The target is a response regulator from Devosia sp., possibly a single domain of the protein.

Target sequence: MDAYGAGQPYMALVDDDSHSARLMIRMLLAHGAPSVSWLNGEALATAELGKLLDDDAAALPGLVIVDLKHSSTATRDYIARLRGMRDGRSLLIAAIAPSLEREVRDVLHDAGADAVFERQADINSFRREAAAIVSFWVRNQHLDAVGT

Starting minibinder sequence: DSEKFRSELTRKIARLREKIYEIIREARAKSGKIERYDVEAIWSIAYRLRRVWRRRAKNEEEAEEVEELMERFIEEIAEELA

Backbone model:
Amino acid sequence: MDAYGAGQPYMALVDDDSHSARLMIRMLLAHGAPSVSWLNGEALATAELGKLLDDDAAALPGLVIVDLKHSSTATRDYIARLRGMRDGRSLLIAAIAPSLEREVRDVLHDAGADAVFERQADINSFRREAAAIVSFWVRNQHLDAVGT
Amino acid sequence: DSEKFRSELTRKIARLREKIYEIIREARAKSGKIERYDVEAIWSIAYRLRRVWRRRAKNEEEAEEVEELMERFIEEIAEELA
Repeated sequence: MDAYGAGQPYMALVDDDSHSARLMIRMLLAHGAPSVSWLNGEALATAELGKLLDDDAAALPGLVIVDLKHSSTATRDYIARLRGMRDGRSLLIAAIAPSLEREVRDVLHDAGADAVFERQADINSFRREAAAIVSFWVRNQHLDAVGT
Repeated sequence: DSEKFRSELTRKIARLREKIYEIIREARAKSGKIERYDVEAIWSIAYRLRRVWRRRAKNEEEAEEVEELMERFIEEIAEELA
């Protein structure tokens, strides 16, 4: 019976601001995301994702969204840490960045981000960005079935 | 076997290229442009392929093959998305 829960896709959100996290989760779900597991900050995210990556039987999140705000390099540094974990290469990682300037995008991709989305301030832009994240995830599932 | 490694990666690239071009053609036919989420998905899967196969490489020859083949593929994608 619980095979449904064990095989069901989910997303993980690594976000150190509760207001941002709750809003993002609401918008992702409204746009068709599966369940979203909020990992409040680096320490919790490292512990939980580390357990999942070390357990061959664990279901990995289909997307890990990283939006860490405690320093200007927090998101980049954490993504690099995730990619350095034993099986961290298998994760699909989206970064939330303060801007989409080429320099910012390149740094995040070099750290291991698969996609970069912009941190938004107003609700309409935030809604559009969340929709773009869900669409990226859906499209990537289709492409992944062909490739990797 | 290095020949098997290169052959498998080449085959994976070819299959992915076909799917990517299908997405690009459909987007252009529908709206005349490619939405940012499609651009990000295309780049995402290309870089993931590179990352996965770089990890599979067992020696410098295989690692160099990944870099060579993927650089060419990434350049091809960049031209198509331009």

All structures and outcomes here are computational predictions, and none comes from an assay.

## Design 1: R48L

R48L, in the binder's second helix, gives a poorer predicted binder than the starting sequence. The mutation trades a long, positively charged side chain for a branched hydrophobic one. The model cannot place either version on the target with confidence, so no contact explains the drop. The start remains the running best.

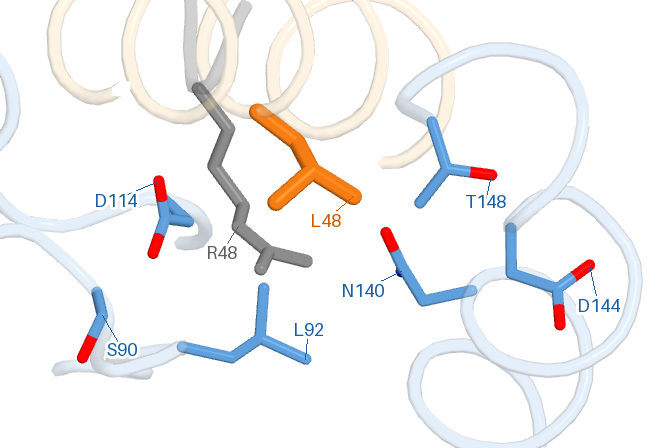
R48L near target L92, D114 and N140, with the old side chain in gray, the new one in orange and target residues in blue. Each close-up shows one of several predicted models, with close polar atoms joined by dashes; the text counts only contacts that most of the models share.

## Design 2: S44N

With S44N, one turn earlier on the same helix, the design is about as likely to bind as the start, by the model. Asparagine is larger than serine but still polar and uncharged. The binder's placement stays uncertain, and the mutation is not kept.

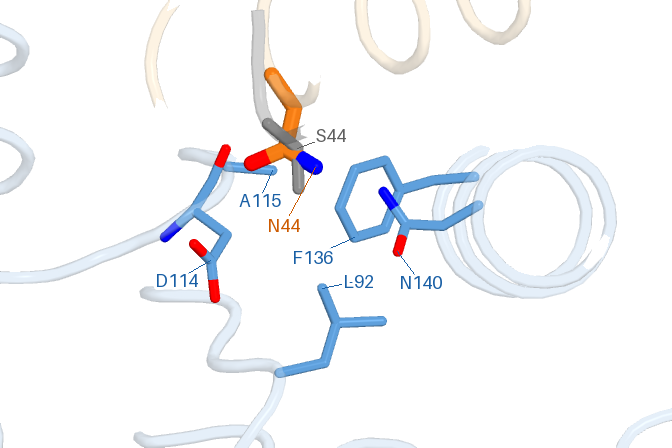
S44N with target L92, D114, A115, F136 and N140.

## Design 3: L16F

L16F puts an aromatic ring in place of a leucine in the first helix, and predicted binding is essentially unchanged. There is still no reliable docking from which to read contacts. The running best keeps L16.

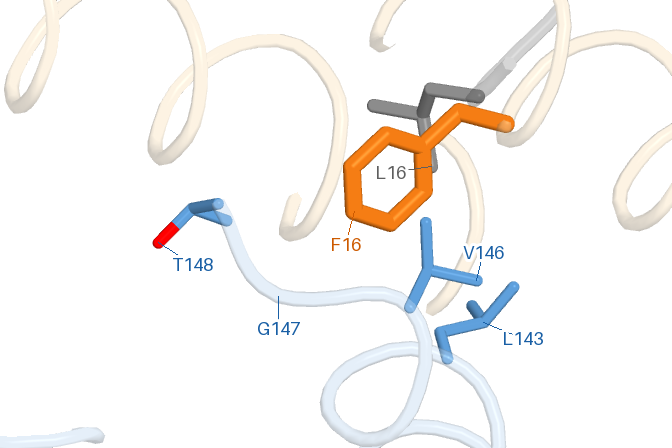
L16F with target L143, V146, G147 and T148.

## Design 4: R55K

The R55K design is expected to be neither a stronger nor a weaker binder than the start. This swap, late in the second helix, preserves the positive charge and leaves the binding mode unresolved. It is not carried forward.

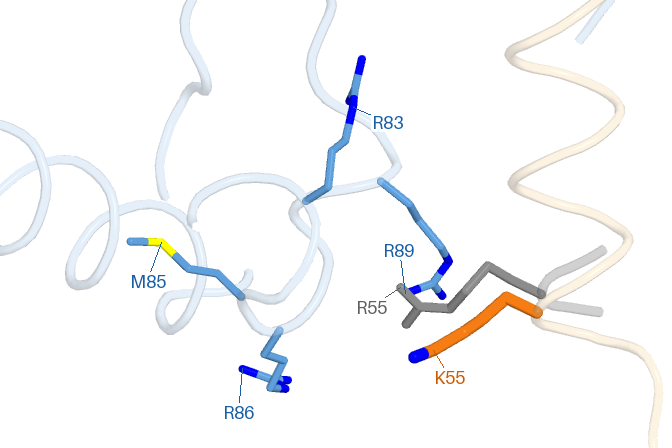
R55K with target R83, M85, R86 and R89.

## Design 5: R48F

R48F makes the design less likely to bind, by the model. Neither version has a trustworthy position on the target, so the contacts offer no explanation. Since leucine and phenylalanine both fall short of arginine, position 48 may need charge or polarity more than hydrophobic bulk. R48 stays.

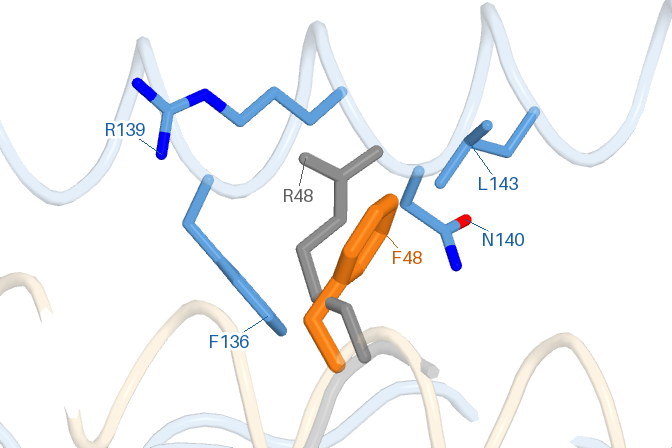
R48F with target F136, R139, N140 and L143, the old binder superimposed on the new pose.

## Design 6: S44K

S44K yields a far better predicted binder than the start. The model now docks the binder confidently, with its second helix against the target. K44 lies against target D114 and N140, hydrogen bonds to N140 and forms a salt bridge with D144.

Lysine offers a long, flexible chain ending in a positive charge, which neither serine nor asparagine has. That plausibly suits a site bordered by aspartates. This design becomes the running best.

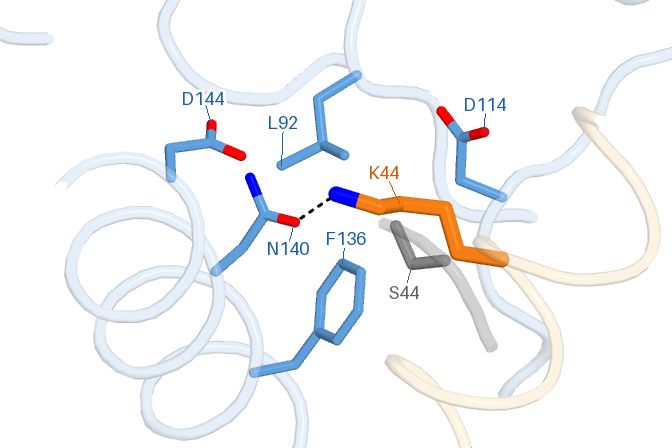
S44K with target L92, D114, F136, N140 and D144.

## Design 7: I45L

Changing the next residue along, I45L, leaves the design about as likely to bind as the running best, by the model. Neither isoleucine nor leucine makes consistent contact with the target here, which fits the indifference to where the side chain branches. I45 is retained.

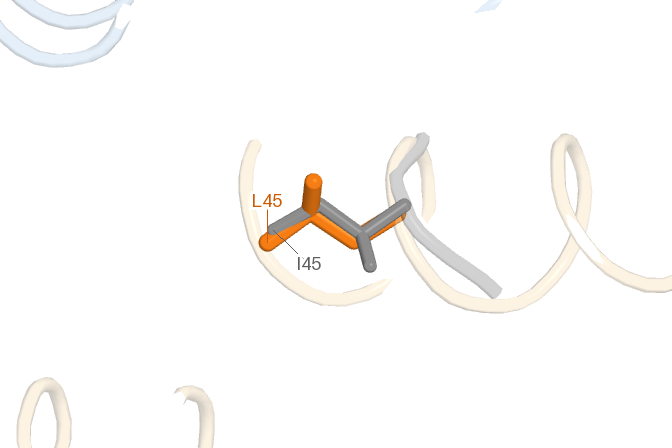
I45L, with no target residue near enough to be shown.

## Design 8: E40A

The E40A design is expected to be a much weaker binder. In the running best, E40 of the second helix forms a salt bridge with target R105, hydrogen bonds to the backbone of V116 and rests against A115, F117 and F136. Alanine keeps only the F136 contact.

Binder W43 also loses its packing on target R105, and binder Y47 its packing on D106, although K44 gains contact with F136. The glutamate appears to anchor this stretch of helix in a way a methyl group cannot. The mutation is dropped.

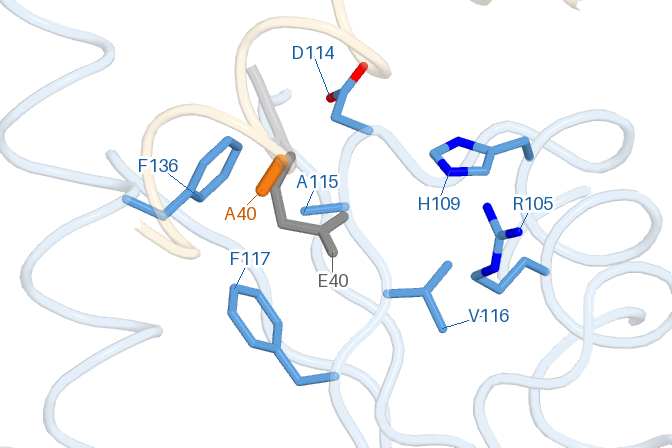
E40A with target R105, A115, V116, F117 and F136.

## Design 9: R48I

R48I produces a far poorer predicted binder. With the binder docked, the arginine's role is visible: it forms a salt bridge with target D114 and a hydrogen bond to the backbone of L91, despite lying near the like charge of R83. Isoleucine only grazes D114.

Elsewhere, binder I45 picks up target V146, but the I23 contact with L143, the Y37 contact with F136 and the K44 salt bridge with D144 all disappear. Every hydrophobic replacement tried at 48 has done worse, suggesting that the site needs arginine's charge and hydrogen bond donors. The running best is unchanged.

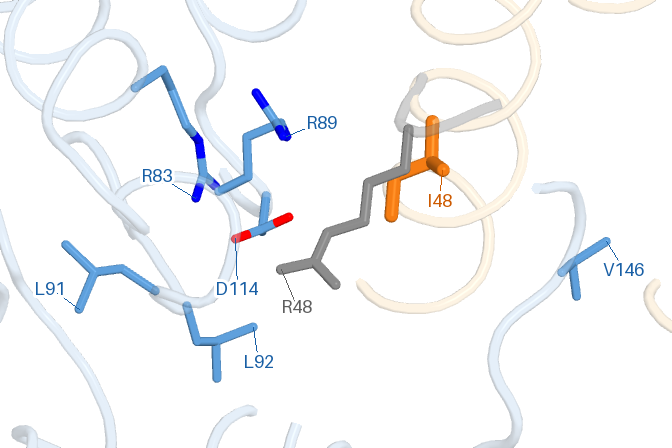
R48I with target R83, L91, L92 and D114.

## Design 10: E40R

After the charge reversal E40R, the design is much less likely to bind, by the model. The binder adopts a different pose, and the glutamate's contacts around target R105 and V116 are gone. R40 instead hydrogen bonds to the backbones of H109 and A113, touches G112 and sits close to the positive R83.

An arginine in the original location would face target R105, and that repulsion may be what displaces the binder. E40 stays.

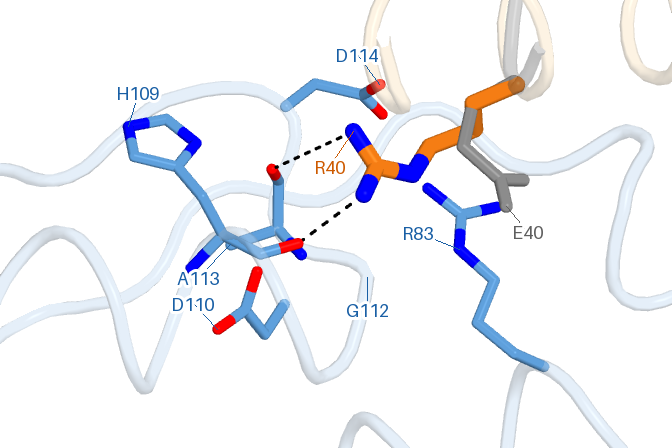
E40R with target R83, H109, G112 and A113, the old binder superimposed on the new pose.

## Design 11: E40D

E40D keeps the negative charge on a shorter side chain and gives a far poorer predicted binder. Like alanine, aspartate touches only target F136, with no salt bridge to R105 or hydrogen bond to V116. Binder R36 gains packing on F117 and A132, while binder I23, Y37 and W43 lose theirs on L143, F136 and R105, respectively.

Charge alone is evidently not enough. Glutamate's extra methylene probably lets the carboxylate reach its partners, and the running best keeps it.

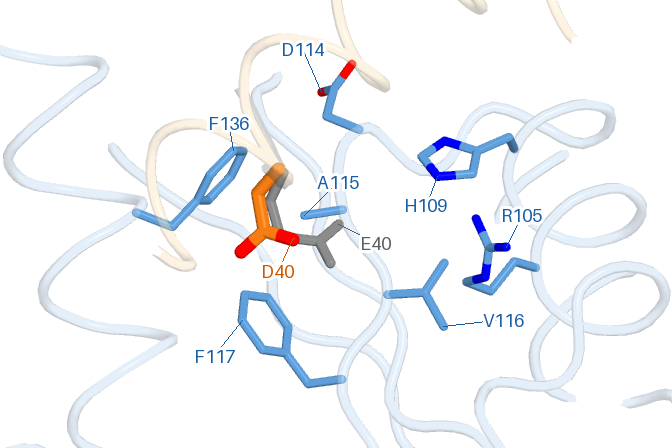
E40D with target R105, A115, V116, F117 and F136.

## Design 12: A41V

With A41V, also in the second helix, the design is expected to be a stronger binder. Alanine only brushes target F136 and L143, whereas valine packs against both and against R139. The added methyl groups seem to fill out a largely hydrophobic patch on this target helix.

Binder R36 also gains a hydrogen bond to the backbone of V116. The design improves even though I23 leaves target L143 and K44 loses its salt bridge with D144, so neither contact looks essential. The running best now carries S44K and A41V.

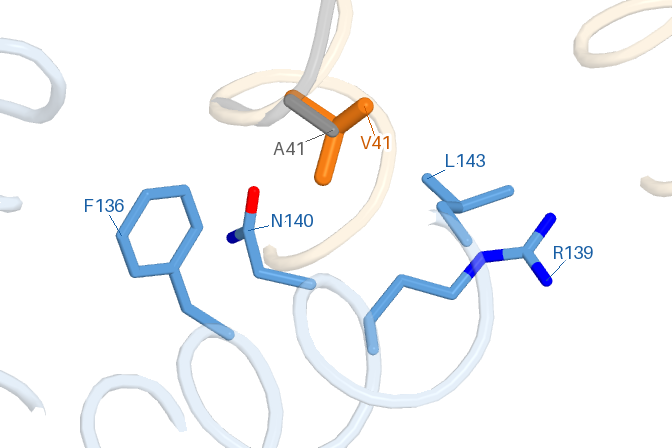
A41V with target F136, R139, N140 and L143.

## Design 13: K44S

K44S restores the original serine while keeping V41, and the result is much less likely to bind, by the model. The local contacts do not explain this well: serine, like lysine, touches target D114 and hydrogen bonds to N140, and it also contacts F136.

More changes elsewhere. Binder R48 moves away from target R83 and loses its hydrogen bond to the L91 backbone, and R36 loses its bond to V116. Binder K12 gains a hydrogen bond to the T148 backbone, and I45 meets L143. Lysine's length and charge near D114 may help seat the whole helix. K44 is kept.

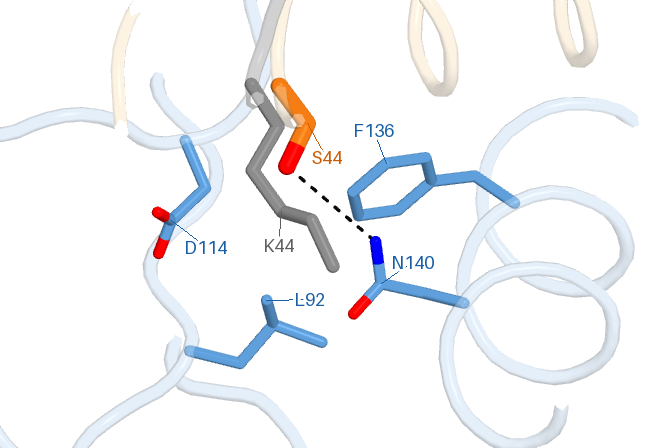
K44S with target L92, D114, F136 and N140.

## Design 14: E40A

E40A, now made alongside V41, gives a poorer predicted binder than the running best. Alanine again holds only target F136, giving up the R105 salt bridge, the V116 hydrogen bond and the packing on A115 and F117. Binder R36 loses its own bond to V116, and W43 comes off R105.

The penalty is smaller than before, perhaps because valine helps hold the helix in place, but the glutamate is still preferred and stays.

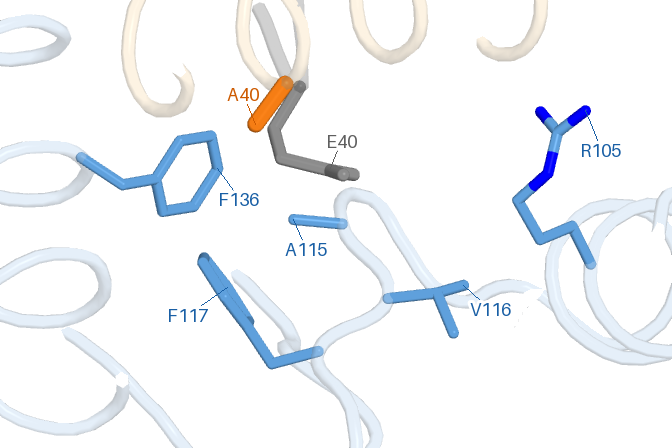
E40A with target R105, A115, V116, F117 and F136.

## Design 15: W43E

The W43E design is expected to be a much weaker binder. W43, in the second helix, lies against target R105, and a broad aromatic ring is a good partner for an arginine side chain. Glutamate could in principle pair with that arginine, but it makes no lasting contact with the target, and the pose changes.

Losing the ring, or adding a negative charge one turn from binder E40, could be responsible. The mutation is discarded.

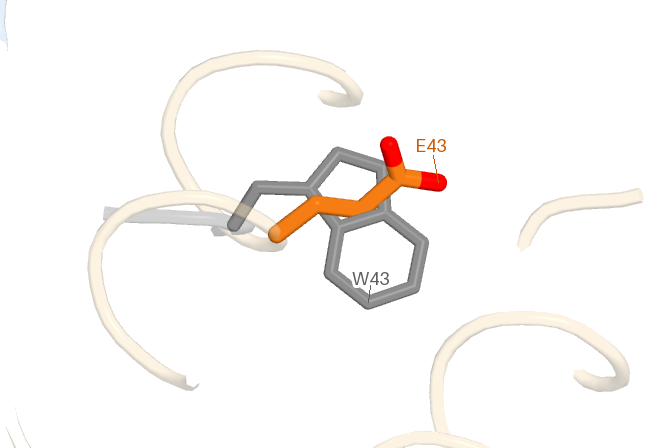
W43E, with the old binder superimposed on the new pose and no target residue near enough to be shown.

## Design 16: E40L

E40L leaves the design far less likely to bind, by the model. The binder shifts to another pose, where L40 touches target L143 and has none of the glutamate's former partners. Leucine offers bulk but cannot form a salt bridge or accept a side-chain hydrogen bond. Together with the alanine, arginine and aspartate results, this implies that position 40 needs both reach and negative charge. E40 is retained.

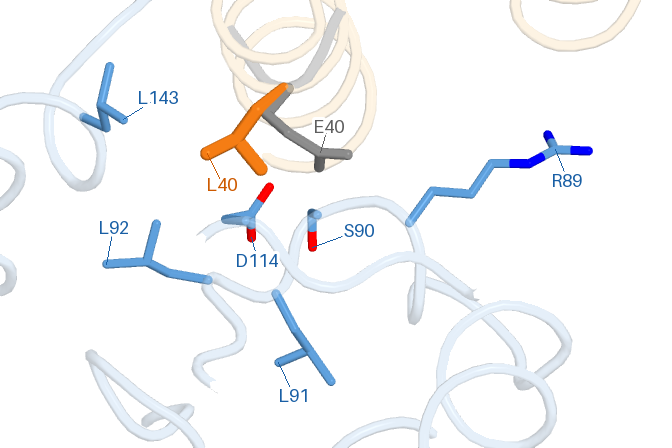
E40L with target L91, L92, D114 and L143, the old binder superimposed on the new pose.

## Design 17: R54K

R54K, late in the second helix, gives an equally good predicted binder, or nearly so. Arginine forms a salt bridge with target D110, which lysine only just reaches. The bridge may be dispensable because binder R50 also pairs with D110, or because lysine preserves the charge nearby. The running best keeps R54.

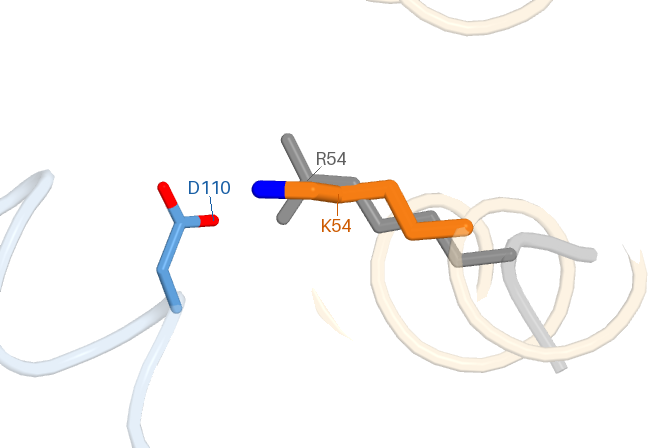
R54K with target D110.

## The resulting design

The best design overall carries S44K and A41V. It is a far better predicted binder than the start, and the model is confident in its interface.

Final sequence: DSEKFRSELTRKIARLREKIYEIIREARAKSGKIERYDVEVIWKIAYRLRRVWRRRAKNEEEAEEVEELMERFIEEIAEELA

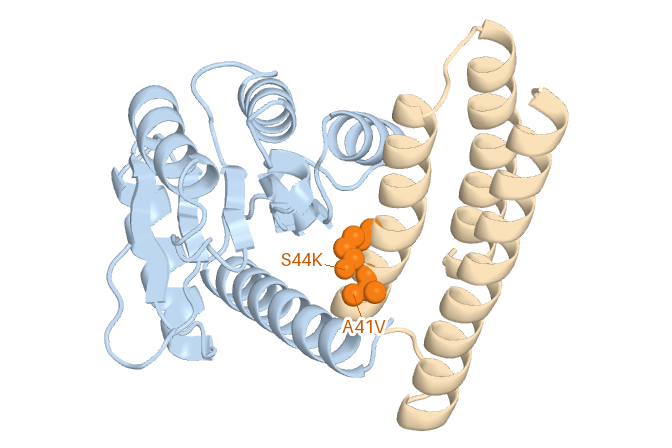
The whole final complex, with the target in pale blue, the binder in pale orange and the side chains that differ from the start as orange spheres.

## What the target wants

The predictions favor a single helix, here the binder's second, that combines well-placed charges with close packing. At binder position 40 they favor glutamate, which reaches target R105 and the V116 backbone. At 41, valine fits against target F136, R139 and L143 better than alanine does. At 43, tryptophan covers target R105. Positions 44 and 48 favor long, positive side chains around target D114: lysine at 44, bonded to N140, and arginine at 48, bonded to the L91 backbone.

Other modelled contacts surround this core but were not tested by mutation. On one side, binder R36 pairs with target E129, D38 pairs with R139, and Y37 lies across S135, F136 and R139. On the other, binder Y47 meets D106 and H109, R50 pairs with D110, and R51 pairs with D114 while bonding to the H109 and A113 backbones. From the third helix, E75 reaches target R102.

Conservative swaps at 45 and 54 make little predicted difference. The predictions argue against shortening, neutralizing or reversing the acid at 40, putting an acid in place of W43, using a short neutral residue at 44, or making 48 hydrophobic.